# Side-chain requirements of a minibinder against YoeB

The site on the putative mRNA interferase YoeB from Porphyromonas posed a problem of mixed chemistry. Exposed leucines, valines and tyrosines on its helices and strands lay among charged side chains, so a binder had to cover nonpolar surface without stripping water from charges that it could not pair. An 87-residue minibinder was edited against this site, with each trial made on the running best and compared with it. All structures and changes in binding came from computation, and none was measured.

Target sequence: MYEVLYTDKATEGIRRLKRHEPQAYKKLLTLLVELQEHPLTGTGQVEPLKGNLAGYWSRRISRRHRLIYRVEEVCIQVIVVNTYDHDYSGE

Starting binder: MLTKKQKKMLKEYKIAVVEAKLLKKELKKRFREAFGSGGIYIDVDATLSEKVDPQPVIFISGVKKKDFLKAKEVRQAAKAEVKKRMQ

Structure prediction before any mutation:
Amino acid sequence: MYEVLYTDKATEGIRRLKRHEPQAYKKLLTLLVELQEHPLTGTGQVEPLKGNLAGYWSRRISRRHRLIYRVEEVCIQVIVVNTYDHDYSGE
Amino acid sequence: MLTKKQKKMLKEYKIAVVEAKLLKKELKKRFREAFGSGGIYIDVDATLSEKVDPQPVIFISGVKKKDFLKAKEVRQAAKAEVKKRMQ
Repeated sequence: MYEVLYTDKATEGIRRLKRHEPQAYKKLLTLLVELQEHPLTGTGQVEPLKGNLAGYWSRRISRRHRLIYRVEEVCIQVIVVNTYDHDYSGE
Repeated sequence: MLTKKQKKMLKEYKIAVVEAKLLKKELKKRFREAFGSGGIYIDVDATLSEKVDPQPVIFISGVKKKDFLKAKEVRQAAKAEVKKRMQ
């Protein structure tokens, strides 16, 4: 099982979804369970990102929001960097 | 009318909700003891989905890199304590 860690940006997005978009928030919870068990496969149109975001992955939370994350296989961790909008800048 | 699968899922969800509430309280207590107040965000909610079994999902952020191992130990201890209470 992967340990899932969150940046402050990701946490801010999670809090906004929980408060204002409960259906998107429910999908996010499902995606996070999938990340713990199989971070590179599952629902949400799993997609590797390219260019300056090479090494990051995207999953669809809703029409408006994406889950952006990175997998650190050496330490069996998933780092969630964004959960709000289509902001692929990550950092 | 709910299917047998849906009835089982809702029963498990109710259990997961109780577990998530207990886990949130225990995590906040233990993290405060280990790292002090402020700077660390903690929340726990239960999934309800036909895609995954109902279970708590833990959100922790604001832990410094130097504290990652200790935070993992604190999290695991909180999970163990809540499992004990849920028996």

In the starting model, the binder's two strands and the loop between them lay mainly against the target's helices, while its second helix reached target Glu3 and Leu5.

## The first strand and adjoining loop

Trial 1 made the edit T47L in the binder's loop, where threonine rested against target Leu29. The predicted outcome was a large loss of affinity. The variant could not be placed reliably on the target, so there were no new contacts from which to infer a cause.

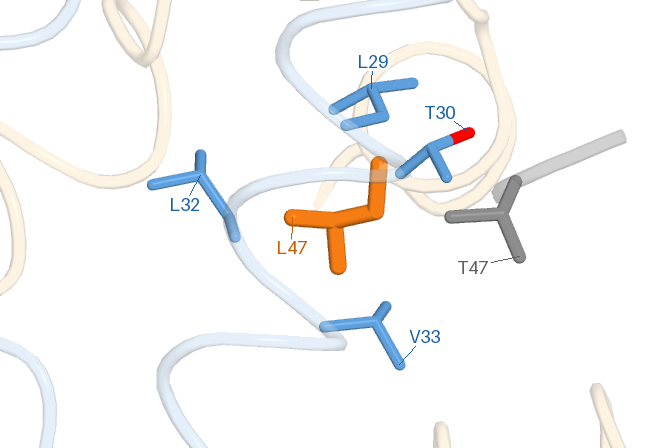
T47L is laid onto the earlier design's pose, with the old side chain in gray, the new one in orange, and target Leu29, Thr30, Leu32 and Val33 in blue. Here and below, any dashes link polar atoms that lie close in one sampled model; the text follows the consensus of the predictions, so the two can differ.

Trial 2 introduced D45Y in the first strand. Binder Asp45 formed a salt bridge with target Lys18, and both hydrogen-bonded to and lay against target Tyr25. With this edit, binding was likely to be much poorer. No dependable bound arrangement emerged, but tyrosine lacks the charge needed for the salt bridge and may also have been too large for the space.

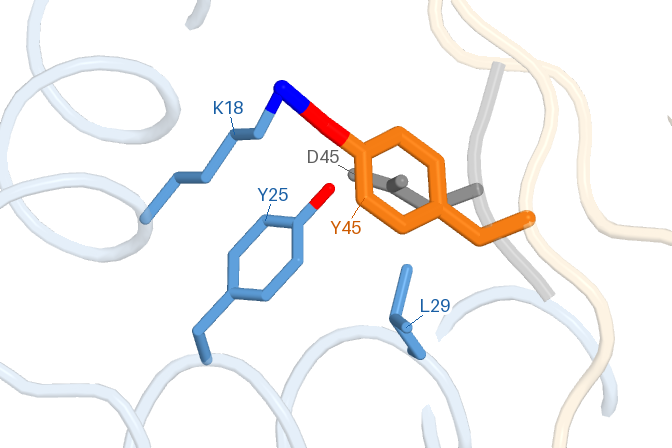
D45Y is shown with target Lys18, Tyr25 and Leu29.

## The second helix

Trial 3 tested K72L at a binder lysine that only grazed target Glu3. For this edit, predicted binding was much lower. The position of the variant on the target was uncertain. Losing a positive charge near the glutamate may have mattered, although so slight a contact did not explain the size of the drop.

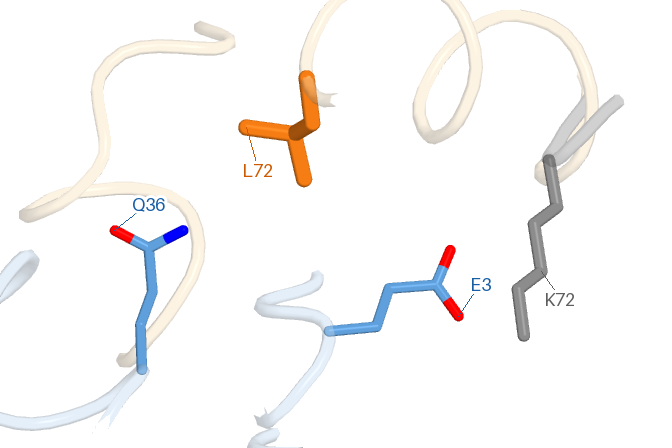
K72L is laid onto the earlier design's pose beside target Glu3 and Gln36.

Trial 4, F68W, enlarged a binder aromatic ring that lay against target Leu5. Predicted binding went up sharply, and the variant became the running best. Tryptophan contacted the same leucine. Its broader ring may have covered more nonpolar surface in this design, but no new partner accounted for so large a gain.

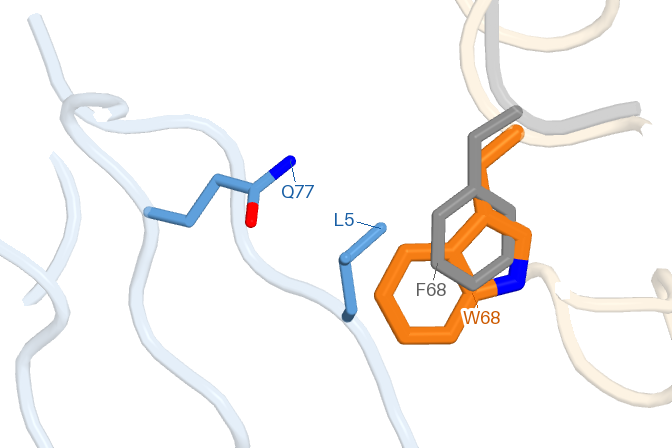
F68W is shown with target Leu5 and Gln77.

Trial 5 made L69K at the neighbouring binder leucine, which had no persistent contact with the target. The edit likely made the design a looser binder than the running best. Lysine found no partner either, leaving the loss unexplained by the contacts.

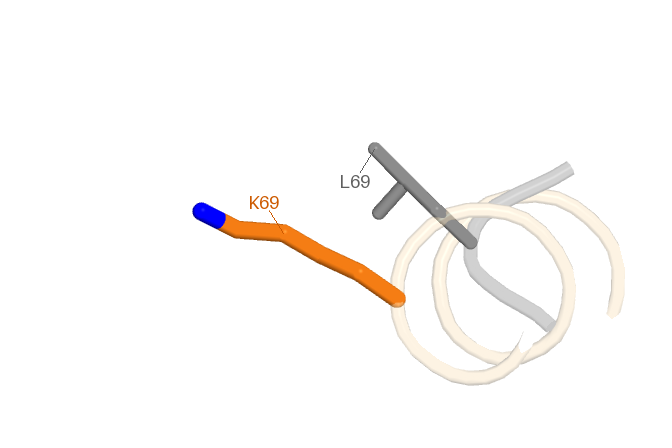
L69K is shown with no target residue close enough to be drawn.

Trial 6 introduced R75I, replacing a binder arginine that lay against target Glu3 and formed a salt bridge with it. The predicted outcome was a gain of affinity, and the edit was carried forward alongside F68W. Isoleucine still touched Glu3, without the charge pairing. Binder Gln76 also came into contact with Glu3, while binder Phe59 lost contact with target Tyr25. Exposed salt bridges often contribute little because water competes for both partners, and the shorter side chain may have let the helix settle more favorably.

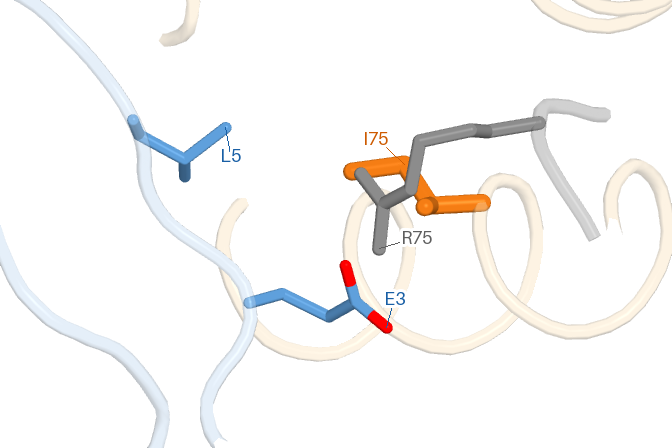
R75I is shown with target Glu3 and Leu5.

Trial 7, K79D, reversed the charge of a binder lysine that formed a salt bridge with target Glu3 in the new running best. With this edit, binding was likely to be far poorer. Aspartate made no lasting target contact. Binder Ile60 parted from target Leu5, and binder Trp68 from target Glu72 and Cys75, although binder Phe59 regained target Tyr25 and binder Lys72 hydrogen-bonded to the backbone of target Cys75. Repulsion from Glu3 plausibly shifted the helix and disturbed packing well beyond the edit.

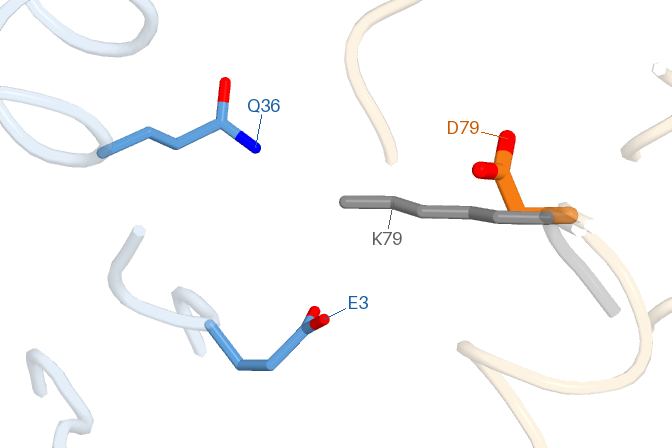
K79D is shown with target Glu3 and Gln36.

## The strands and loop facing the target's helices

Trial 8 tested S61L in the second strand, where binder Ser61 touched target Tyr6 and hydrogen-bonded to target Thr11. For S61L, predicted binding was far lower. Leucine touched both residues but could not supply the hydrogen bond, and the backbone hydrogen bond between binder Ile60 and target Tyr6 also disappeared. Binder Tyr41 and Gln76 lost contact with target Thr11 and Glu3, respectively, while binder Phe59 regained target Tyr25. The larger side chain probably wedged the paired binder and target strands apart.

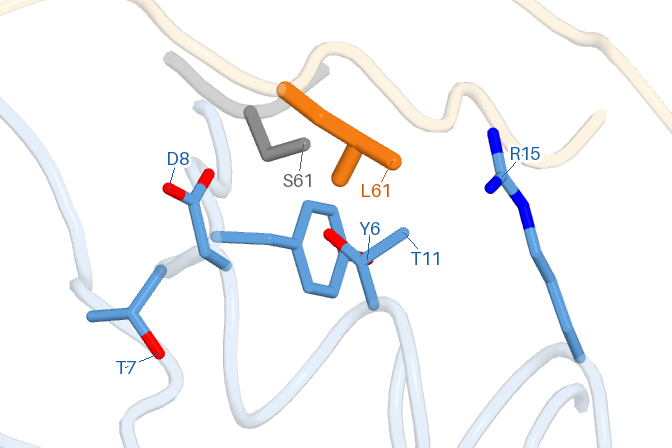
S61L is shown with target Tyr6, Thr7, Asp8, Thr11 and Arg15.

Trial 9 made D43S at a first-strand aspartate that formed a salt bridge with target Lys18. Predicted binding stayed about level, and the running best was retained. Serine had no steady partner, while binder Val63 gained contact with target Leu5. The bridge may have been dispensable because binder Asp45 paired with the same lysine.

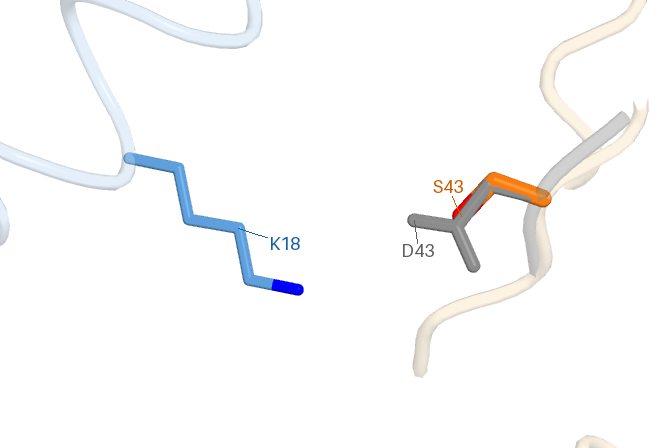
D43S is shown with target Lys18.

Trial 10, T47W, returned to the loop threonine resting on target Leu29. The edit likely made the design a looser binder than the running best. Tryptophan kept the Leu29 contact and binder Ser61 gained a hydrogen bond to target Asp8, but binder Asp45 no longer lay against target Tyr25. Taken with T47L, this suggested that the loop accommodated a small side chain better than a bulky nonpolar one, even beside a leucine.

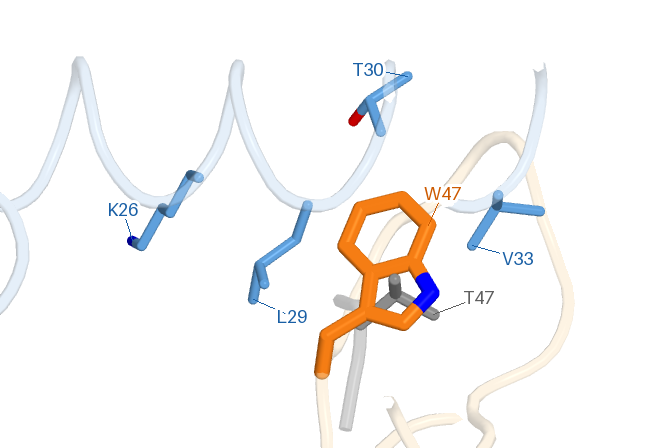
T47W is shown with target Lys26, Leu29, Thr30 and Val33.

## The second helix and the target's loop

Trial 11 introduced L69F at binder Leu69, which by this stage touched target Val74. The predicted outcome was essentially no change in affinity, and the edit was not kept. Phenylalanine met the same valine, suggesting that either nonpolar side chain could serve.

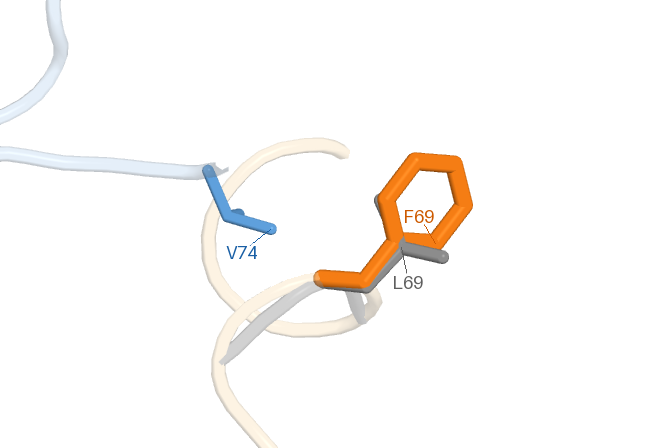
L69F is shown with target Val74.

Trial 12, W68F, restored the original residue where binder Trp68 now contacted target Leu5, Glu72, Cys75 and Gln77. With this edit, binding was likely to be comparable, and tryptophan stayed in the running best. Phenylalanine reached the same residues, and binder Lys65 gained a salt bridge with target Glu72. The large advantage of tryptophan in trial 4 therefore did not recur. With R75I present, the helix may have been seated well enough for either ring.

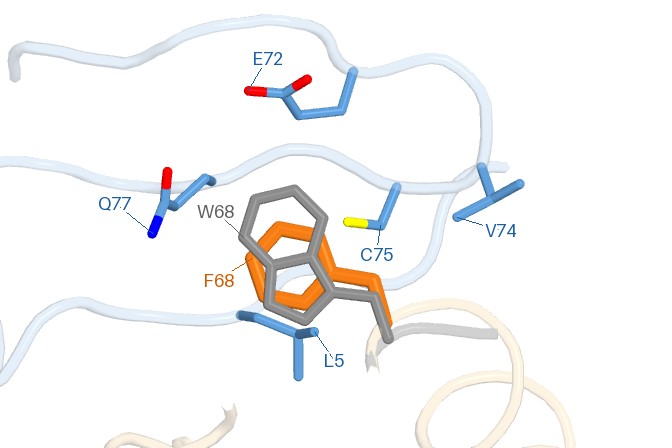
W68F is shown with target Leu5, Glu72, Val74, Cys75 and Gln77.

Trial 13 tested A77E at a second-helix alanine with no regular target contact. For A77E, predicted binding was steady, and the running best was unchanged. Glutamate also made no lasting contact, although binder Lys51 came to touch target Thr30. The added charge probably remained in solvent.

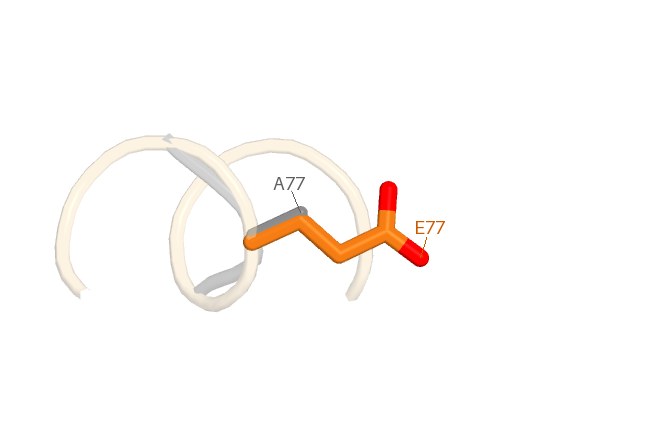
A77E is shown with no target residue near enough to appear.

## The first and second strands

Trial 14 made Y41E in the first strand, where tyrosine lay against target Thr11 and Arg15. Predicted binding stayed about where it was, and the edit was not carried forward. Glutamate exchanged those packing contacts for a salt bridge with Arg15, apparently an even trade.

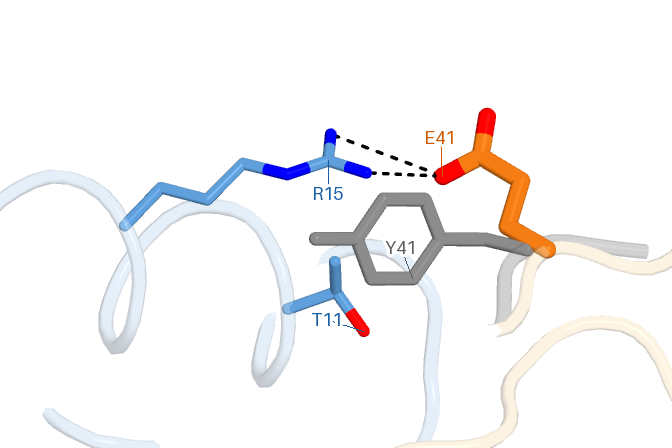
Y41E is shown with target Thr11 and Arg15.

Trial 15, D45W, replaced the binder aspartate that engaged both target Lys18 and Tyr25. The edit likely made the design a much looser binder than the running best. Tryptophan lay against Lys18, but the salt bridge and the interactions with Tyr25 were gone. As with D45Y, a large aromatic ring seemed unable to replace a compact carboxylate that could both pair with a charge and accept a hydrogen bond.

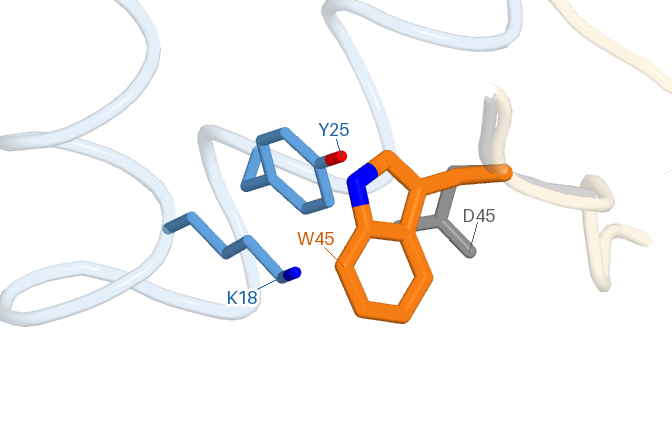
D45W is shown with target Lys18 and Tyr25.

Trial 16 introduced I60V in the second strand. Binder Ile60 touched target Leu5 and shared a backbone hydrogen bond with target Tyr6. The predicted outcome was no appreciable change in affinity, so isoleucine was retained. Valine preserved both interactions, probably because it is also a β-branched, nonpolar residue suited to a strand.

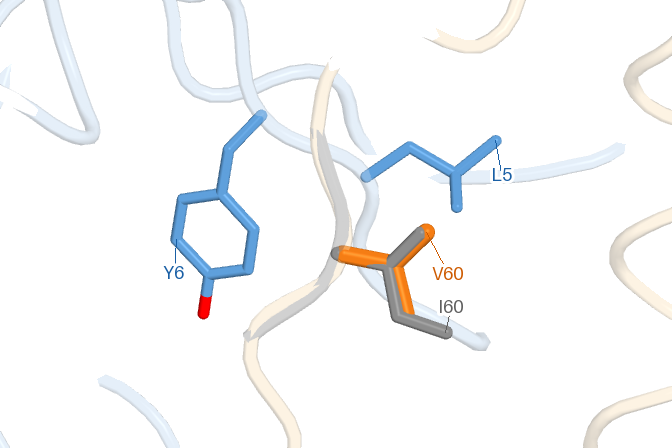
I60V is shown with target Leu5 and Tyr6.

## The whole interface

The best design overall was F68W/R75I. It was predicted to bind far better than the starting design, and its interface was modelled with confidence.

Final binder: MLTKKQKKMLKEYKIAVVEAKLLKKELKKRFREAFGSGGIYIDVDATLSEKVDPQPVIFISGVKKKDWLKAKEVIQAAKAEVKKRMQ

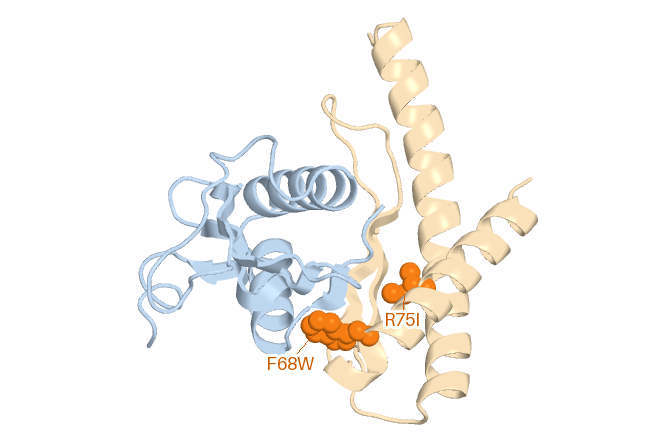
The final complex is shown with the target in pale blue, the binder in pale orange, and the side chains changed by F68W/R75I as orange spheres.

The modelled interface had a nonpolar centre, with binder Val57 and Phe59 covering target Leu29 and Leu32, and Phe59 also reaching target Tyr6 and Ile14. Neither position was edited. Around this centre, the predictions favored compact polar side chains on the binder: Asp45 for target Lys18 and Tyr25, Thr47 beside target Leu29, and Ser61 for target Thr11, next to the backbone pairing with target Tyr6. Either isoleucine or valine served at binder position 60.

Along the second helix, the predictions favored an aromatic ring at position 68 against target Leu5, with tryptophan ahead of phenylalanine only before R75I was present. Leucine or phenylalanine suited position 69. Near target Glu3, they favored isoleucine over arginine at binder position 75, with the lysines at 72 and 79 retained. Binder positions 41, 43 and 77 tolerated the edits tried. The changes to avoid, by these predictions, were bulky side chains at binder positions 45, 47 and 61, lysine at 69, leucine at 72, and a negative charge at 79.